A minibinder against a Geobacteraceae rubrerythrin domain

A phenylalanine on one of the target's helices is the landmark of this site, with methionine and isoleucine nearby and charged residues around the rim. The target is a rubrerythrin diiron-binding domain-containing protein from Geobacteraceae. Every structure and outcome here is computed, and no affinity has been measured.

Target sequence: METANNYSGDCPIFEICARIEAQTAELYHYYSELFRENPDAAQLWRKTALEEENHLRQFELADRLYRNAGFAVSVDPERAHRVCHKLGTLLSHVRQHPPDLETALSRAIEMEESLADLHMEGVVRFADDSVQKIFKAMMRFDQEHVQSLKRFLAIVALARTEMTG

Starting binder: DDDDEDEIEFVYMQEILKLLMELVGKFEGNPNGIEILEEILDYVESMIDNMMEFSDNPEEMEELKKELEELKEKVKRLR

Predicted structure:
């Protein structure tokens, strides 16, 4: 029922999406600490965590702008709730069963790709063109961490292959 | 590697700052717009601070901070 609607007040979907970003930031902060003996890995995870905190702040800003500018919201709330639940389960599991670095990278990349449509560009479209341009540019800036994770995974996988091959 | 990622982020941030300058002109005389601009500027400042933590190029970071401060001053004058 509630699909692409214009909202002029608090939007529950922004709260759910912001919570998803908070959960991913928490996960990546945990990985930064978990892999602290590998400075390059710890730095990558910390940088990624900070970028997810930026995503969280983008939804908070959008919520304020949504009230003033009129928007379309295009996201399935049930899917967002399922993602939030899966992330909570993941956080619990990785704290009890810490993964190795290659596994953490692989799972993070898969998770980021599955969440692509829950980024701001997929959730809301601003009516004001100038506002839309700024948010689009900010989202593009933060998209680079998935490529950074992929590049680091390739390095880790190559090092393992050279050791075993 | 690090240099390639730094250059991409620097160019993207320059674009963000340019778009913010355009938005400043649009919100002149609009108290609600000025408040929103201040919040966006605080957010962008945190983005630049994060870049500075990981950057190997202090000249580029100084340029970004200078542009940010100029924007903050322009928004302050809109009040």
């Amino acid at each position: 029922m509630e699909t692409a609607n214009n909202y002029s007040g608090d939007c529950p979907i922004f709260e759910i999406c912001a919570r998803i970003e908070a959960q991913t930031a928490e996960l990546y902060h945990y990985y930064s600490e978990l892999f602290r003996e590998n400075p390059d890995a710890a730095q990558l995870w910390r940088k990624t965590a900070l970028e997810e905190e930026n995503h969280l702040r983008q939804f908070e800003l959008a919520d304020r702008l949504y009230r003033n500018a009129g928007f379309a919201v295009s996201v399935d709330p049930e899917r967002a709730h399922r993602v939030c639940h899966k992330l909570g389960t993941l956080l619990s599991h990785v704290r009890q069963h810490p993964p190795d670095l290659e596994t953490a990278l692989s799972r993070a990349i898969e998770m980021e790709e599955s969440l692509a449509d829950l980024h701001m560009e997929g959730v809301v479209r601003f009516a004001d063109d100038s506002v839309q341009k700024i948010f689009k540019a900010m989202m593009r800036f933060d998209q680079e961490h998935v490529q950074s994770l992929k590049r680091f995974l390739a390095i880790v996988a190559l090092a393992r292959t050279e050791m075993t091959g | 590697d690090d240099d390639d990622e730094d250059e991409i982020e620097f160019v993207y941030m320059q674009e963000i700052l340019k778009l913010l300058m355009e938005l400043v002109g649009k919100f002149e005389g609009n108290p609600n717009g000025i408040e929103i601009l201040e919040e966006i500027l605080d957010y962008v400042e945190s983005m630049i601070d994060n870049m500075m933590e990981f950057s190997d190029n202090p000249e580029e970071m100084e340029e970004l901070k200078k542009e940010l401060e100029e924007l903050k001053e322009k928004v302050k004058r809109l009040r």

The 79-residue binder meets the site with the first two of its three helices. Its Tyr12, Met13, Met47 and Met51 gather around that phenylalanine, target Phe141. Each step mutates the running best, initially the starting binder, and is judged against it.

With Glu9 to Gln and Glu39 to Gln, the binder is predicted to hold the target about as firmly. Gln9 stays against target Phe141, shedding both a salt bridge to target Lys47 and a like-charge encounter with target Glu51. Binder Glu5 picks up the bridge, and Gln39 hydrogen-bonds to target Arg64 in place of an ion pair. These exchanges may cancel, and neither mutation is kept.

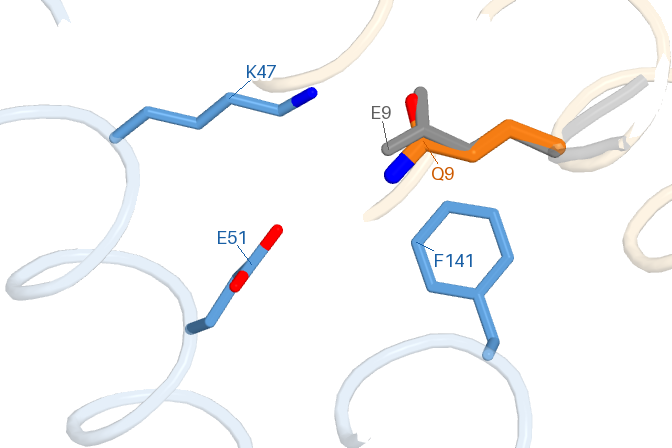
Glu9 to Gln beside target Lys47, Glu51 and Phe141, with the old side chain gray, the new one orange and target residues blue. These views use one predicted model apiece and draw its polar contacts as dashes; the text counts only contacts that most of the models share.

So here's the deal with Glu9 to Ala plus Leu20 to Arg: predicted binding is far worse. The model cannot place this binder reliably, so there are no new contacts to read. Leu20 had rested on target Ile134, and a charge beside that nonpolar side chain is a plausible cause, though the loss of Glu9 may contribute.

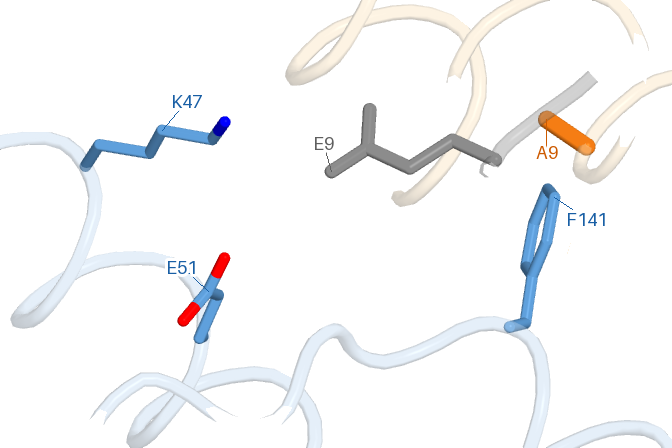
Glu9 to Ala, with target Lys47, Glu51 and Phe141.

The computed outcome for Glu5 to Ser and Glu15 to Gly is a loss. On the first helix, Glu5 had bonded to target Ser148 and Arg151, and Glu15 had paired with target Arg140. Serine only grazes Arg151, and glycine makes no lasting contact. Glycine also tends to destabilize helices, which may add to the cost.

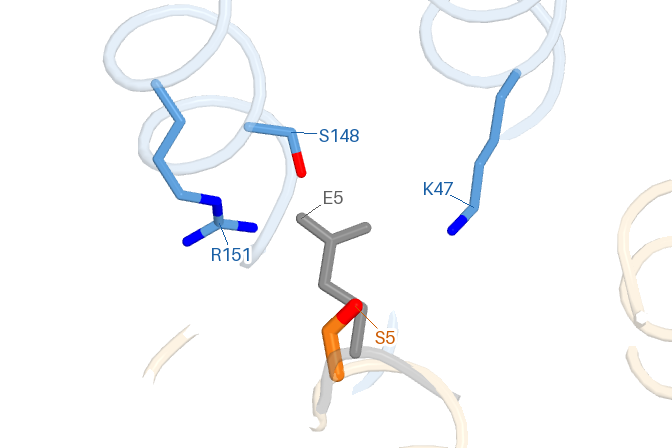
Glu5 to Ser, with target Lys47, Ser148 and Arg151.

Benchmarked against the running best, Glu5 to Trp with Leu19 to Ile ranks about equally for predicted binding. Trp5 lies against target Glu144 and Arg151, its broad ring perhaps compensating for the lost polar bonds. Ile19 keeps leucine's contacts with target Lys133 and Ile134. The starting binder remains the running best.

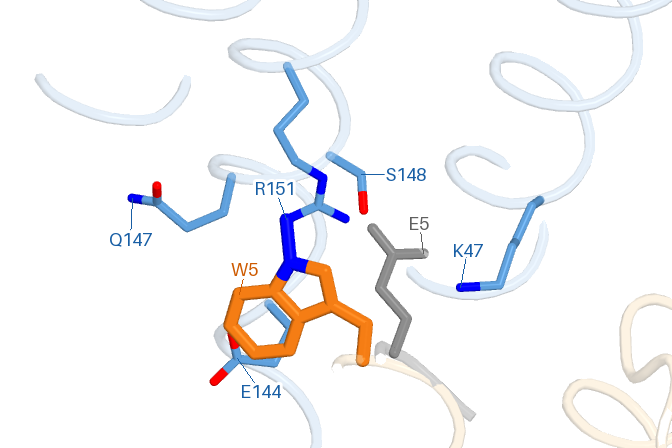
Glu5 to Trp, with target Lys47, Glu144, Gln147, Ser148 and Arg151.

Binding-wise, the variant with Leu19 to Met, Lys26 to Arg, Glu35 to Trp and Phe54 to His is predicted to be severely impaired. Met19 shifts from target Lys133 to Ala137, Arg26 trades a salt bridge with target Asp128 for a hydrogen bond to Ser130, and Trp35 newly reaches target Leu65 and Asn68. On the second helix, Phe54 had nestled among target Gln43, Arg46, Lys47 and Leu50, whereas histidine merely brushes Lys47. That lost packing is one suspect among four.

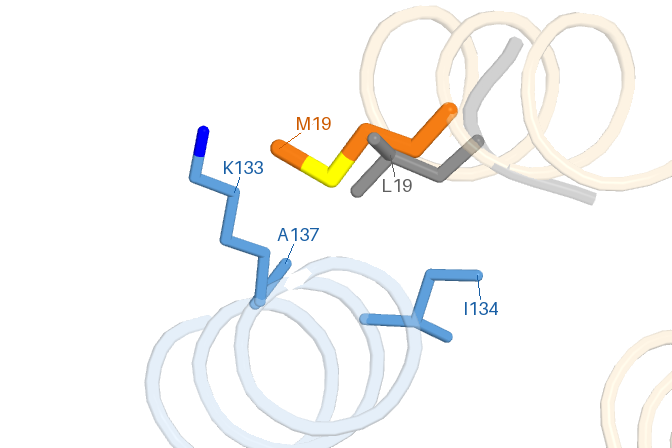
Leu19 to Met, with target Lys133, Ile134 and Ala137.

With Glu9 to Asp and Glu39 to Gln, the modelled binder holds the target less firmly. Asp9 still meets target Lys47 and Phe141, but Gln39 now touches only target Leu61, and binder Tyr12 and Glu15 both let go of target Arg140. Since Gln39 was tolerated alongside Gln9, the shorter aspartate may be the less suitable partner.

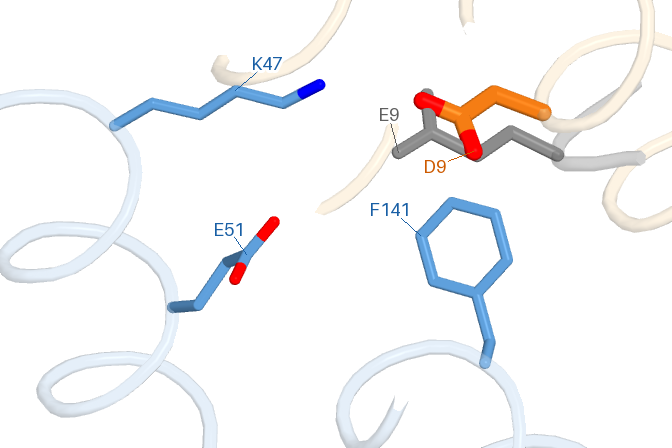
Glu9 to Asp, with target Lys47, Glu51 and Phe141.

For Lys26 to His and Phe54 to Gln, the prediction is much worse binding. His26 keeps a hydrogen bond to target Asp128 and touches Ser130, but the salt bridge goes. Gln54 only skims target Arg46 and Leu50, and binder Asn50 loses Leu50 too. A flexible amide probably covers this patch less well than a phenyl ring, although both mutations could matter.

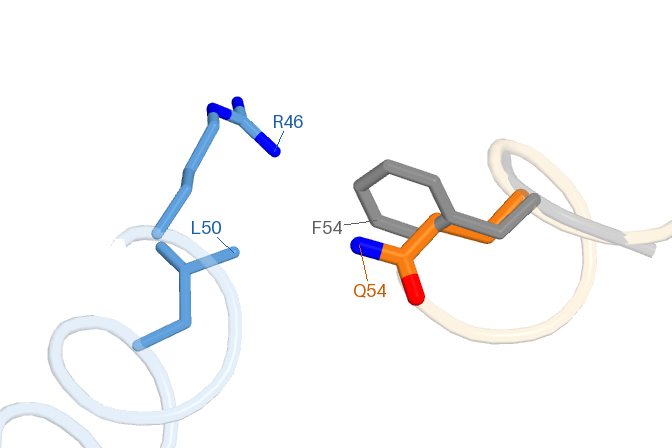
Phe54 to Gln by target Arg46 and Leu50, with the old binder laid onto the new pose.

The predicted outcome for Phe27 to Tyr and Tyr43 to Val is a gain. The added hydroxyl gives position 27, previously without a stable partner, a hydrogen bond to target Asp128. Tyr43 had hydrogen-bonded to target Asn54, Gln58 and Asp142, while valine only lightly meets target Arg57, Gln58 and Met138. Binder Met47 now reaches target Asn54. The smaller side chain may let the helix settle, or the new bond may outweigh the losses. Both mutations enter the running best.

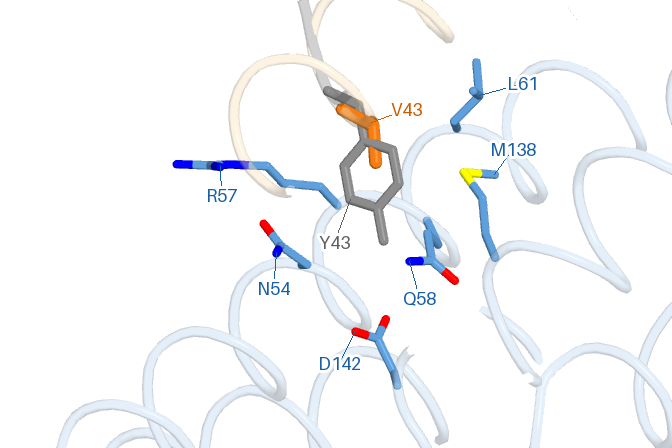
Tyr43 to Val, with target Asn54, Arg57, Gln58, Leu61, Met138 and Asp142.

Against this new running best, Glu9 to Asp, Lys26 to Arg, Glu39 to Asp and Met47 to Leu together rank lower for computed binding. Arg26 and Asp39 preserve the salt bridges to target Asp128 and Arg64, and Leu47 still touches target Asn54, Met138 and Phe141. Asp9, however, loses target Lys47, while binder Ile8 and Glu15 lose target Glu144 and Arg140. The weakness may lie along the first helix.

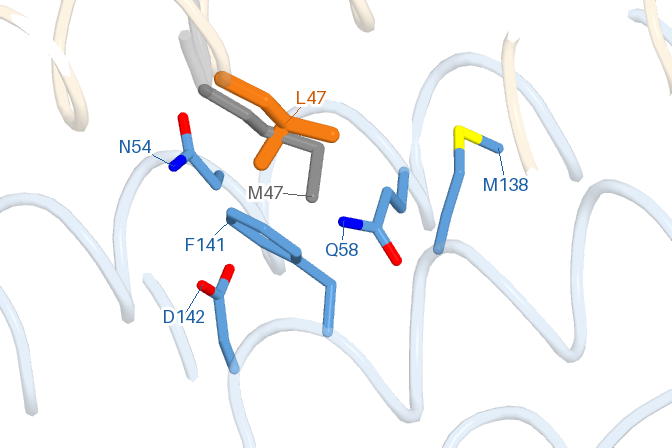
Met47 to Leu, with target Asn54, Gln58, Met138, Phe141 and Asp142.

Binding-wise, the combination of Glu9 to Trp, Leu19 to Ile, Glu53 to Lys and Phe54 to Asp is heavily impaired in the model. Trp9 keeps target Phe141 but not Lys47, and Ile19 retains its neighbors. Lys53 puts a positive charge where glutamate had paired with target Arg46, and Asp54 scarcely reaches the patch phenylalanine covered. Losing both holds at this end of the second helix is a likely explanation.

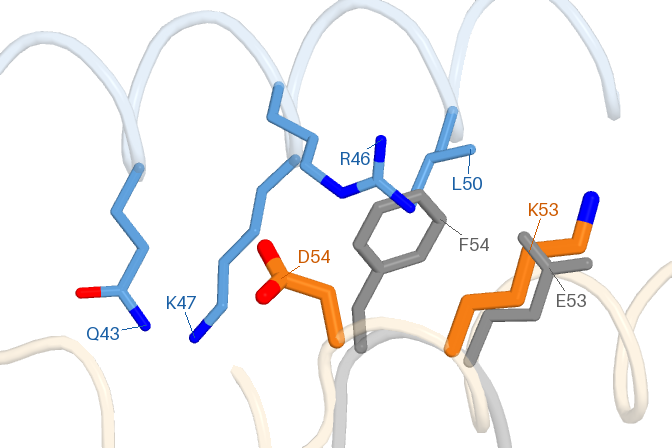
Phe54 to Asp and Glu53 to Lys by target Gln43, Arg46, Lys47 and Leu50, with the old binder laid onto the new pose.

With Tyr12 to Arg and Lys66 to Glu, the binder is expected to hold the target just about as firmly. Arg12 stays against target Phe141, hydrogen-bonds to the backbone of Arg140 and pairs with Glu144. It also brings like charge near Arg140, whose bridge to binder Glu15 disappears, perhaps offsetting those gains. Position 66, on the third helix, has no regular target partner in either form. Neither mutation is carried forward.

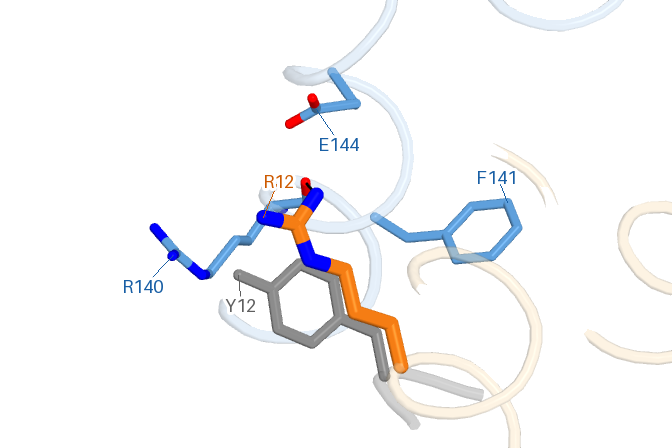
Tyr12 to Arg, with target Arg140, Phe141 and Glu144.

Here's the deal with Glu15 to Val, Ile16 to Leu, Leu19 to Phe and Ile36 to Leu: the modelled variant binds far worse. Val15 cannot pair with target Arg140, and Leu16 keeps target Met138 but loses Ala137. Phe19 and Leu36 retain their predecessors' partners. All the new side chains are hydrophobic, so shape may count for more than greasiness here, though no single culprit emerges.

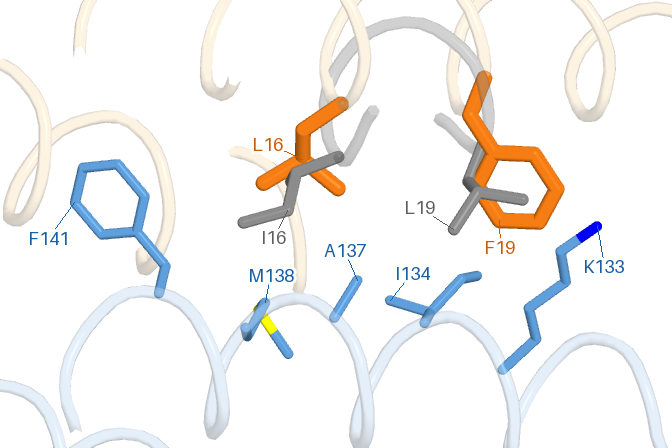
Leu19 to Phe and Ile16 to Leu, with target Lys133, Ile134, Ala137, Met138 and Phe141.

The computed outcome for Leu20 to Phe and Met47 to Thr is a wash. Phe20 still rests on target Ile134, consistent with this position preferring a nonpolar side chain. Thr47 keeps target Phe141 and hydrogen-bonds to Asn54 but gives up Met138, which binder Val43 now touches. The running best is unchanged.

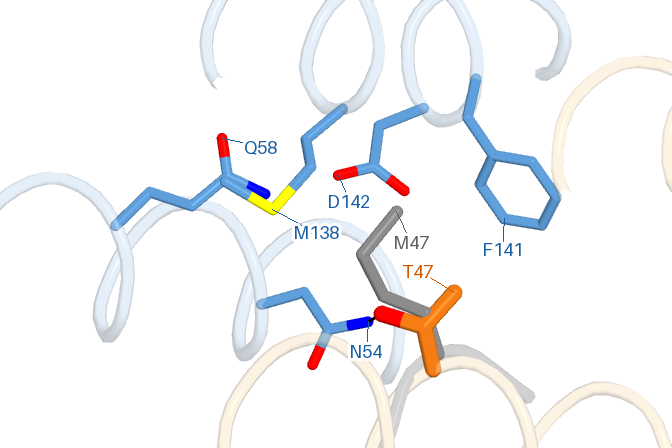
Met47 to Thr, with target Asn54, Gln58, Met138, Phe141 and Asp142.

Benchmarked against the running best, Glu9 to Asp with Ile16 to Tyr ranks far lower for predicted binding. Asp9 again loses target Lys47. Tyr16 keeps target Ala137 and Met138 and adds contact and a backbone hydrogen bond with Ile134, but binder Leu19 loses Ile134, and Ile8 and Glu15 lose their partners. The large ring may disturb the fit around it, though Asp9 shares the suspicion.

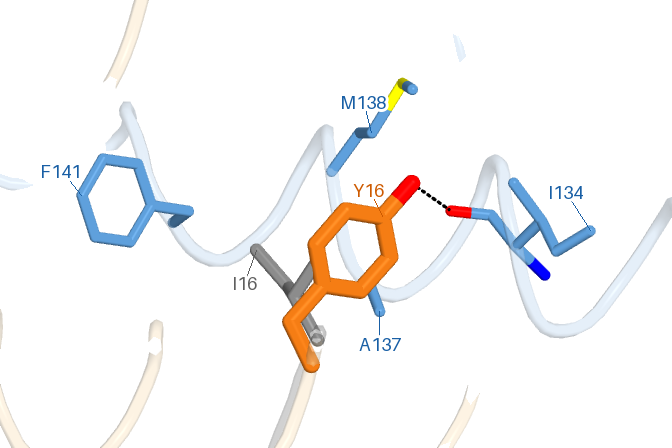
Ile16 to Tyr, with target Ile134, Ala137, Met138 and Phe141.

Binding-wise, the variant with Glu9 to Lys, Tyr12 to Lys, Asn32 to Ser and Ser46 to Ala is predicted to be improved. Lys9 turns the repulsion with target Glu51 into a salt bridge, at the price of sitting near target Lys47. Both lysines lie against target Phe141, which suits their long aliphatic stems, and Lys12 hydrogen-bonds to the backbone of target Arg140. Ala46 trades hydrogen bonds with target Asn54 and Arg57 for nonpolar contact with Arg57, while Ser32 stays uninvolved. Binder Ile16 gains Phe141, and Glu15 loses Arg140. The credit cannot be divided, and all four mutations join the running best.

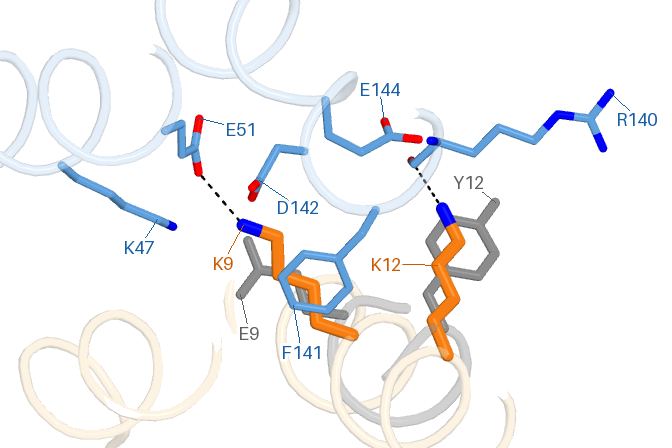
Glu9 to Lys and Tyr12 to Lys, with target Lys47, Glu51, Arg140, Phe141, Asp142 and Glu144.

With Ile16 to Lys, Val43 to Ser, Ala46 to Ser and Met51 to Ile, the binder is predicted to hold the target far less firmly. Lys16 hydrogen-bonds to the backbone of target Ala137, but neither it nor Ile51 keeps Phe141. Ser43 gives up target Arg57 and Leu61, Ser46 regains its hydrogen bond to Arg57, and binder Lys9 loses its salt bridge. The new polar bonds apparently cannot replace the nonpolar packing.

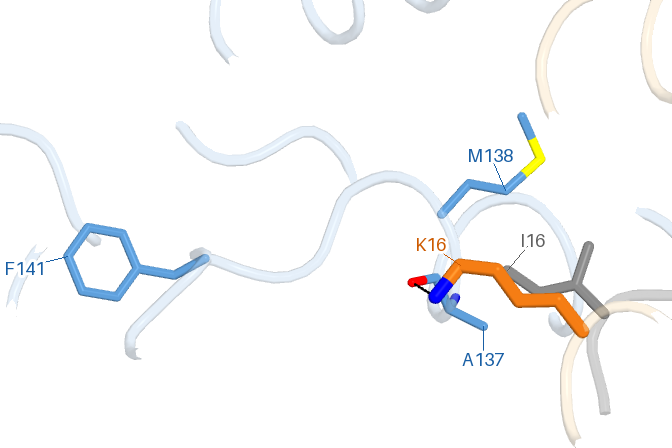
Ile16 to Lys, with target Ala137, Met138 and Phe141.

As for Asp4 to Glu and Glu39 to Asp, the modelled variant binds about the same. Position 4 makes no consistent target contact either way. Asp39 still touches target Leu61 and pairs with Arg64, suggesting that either acid can reach. Neither mutation is adopted.

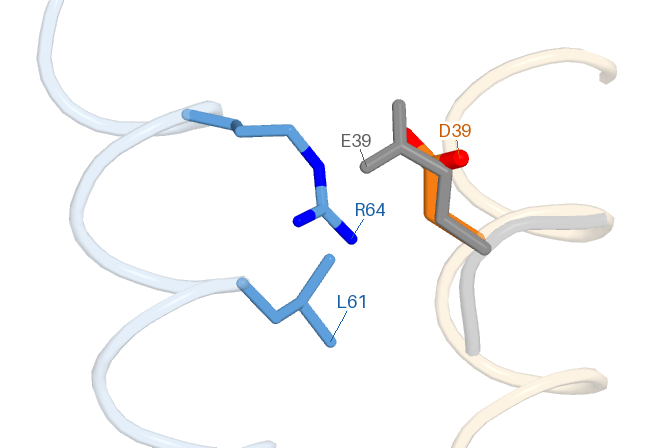
Glu39 to Asp, with target Leu61 and Arg64.

The predicted outcome for Met13 to Val, Tyr27 to Val, Val44 to Ile and Phe54 to Tyr is a large loss. Val27 forfeits the hydrogen bond to target Asp128. Val13 still touches target Phe141, although binder Ile16 no longer does, and Ile44 meets target Met138 more fully. Tyr54 keeps most of phenylalanine's packing and hydrogen-bonds to target Arg46. The contacts do not fully explain so large a drop.

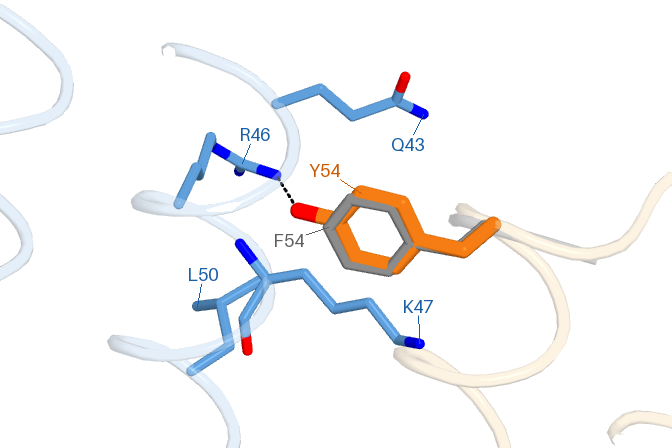
Phe54 to Tyr, with target Gln43, Arg46, Lys47 and Leu50.

The best design overall carries Glu9 to Lys, Tyr12 to Lys, Phe27 to Tyr, Asn32 to Ser, Tyr43 to Val and Ser46 to Ala. It is predicted to bind far better than the starting binder, and its interface is modelled with confidence.

Final binder: DDDDEDEIKFVKMQEILKLLMELVGKYEGNPSGIEILEEILDVVEAMIDNMMEFSDNPEEMEELKKELEELKEKVKRLR

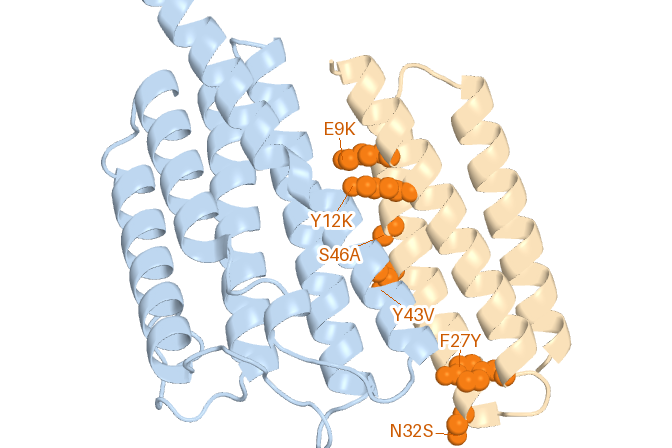
The whole final complex, with the target pale blue, the binder pale orange and side chains that differ from the start as orange spheres.

The predictions favor nonpolar cover for target Phe141, Met138 and Ile134, supplied by binder Met13, Ile16, Leu19, Leu20, Leu23, Met47 and Met51. They also favor Phe54 against the target patch from Gln43 to Leu50. Every variant replacing Ile16 or Phe54 falls far behind, even with similar side chains, though each carries other mutations too. Positions 20 and 47 look more forgiving, accepting phenylalanine and threonine together.

Around that core, the favored design places lysines at binder positions 9 and 12, reaching target Glu51 and the Arg140 backbone, and small nonpolar residues at 43 and 46, facing target Arg57. Binder Lys26 and Tyr27 engage target Asp128, and acids at 5, 39 and 53 meet target Arg151, Arg64 and Arg46. The salt bridge from binder Glu15 appears dispensable. On these predictions, it is prudent to avoid aspartate at 9, positive charge at 16, 20 or 53, and trading central nonpolar packing for extra hydrogen bonds.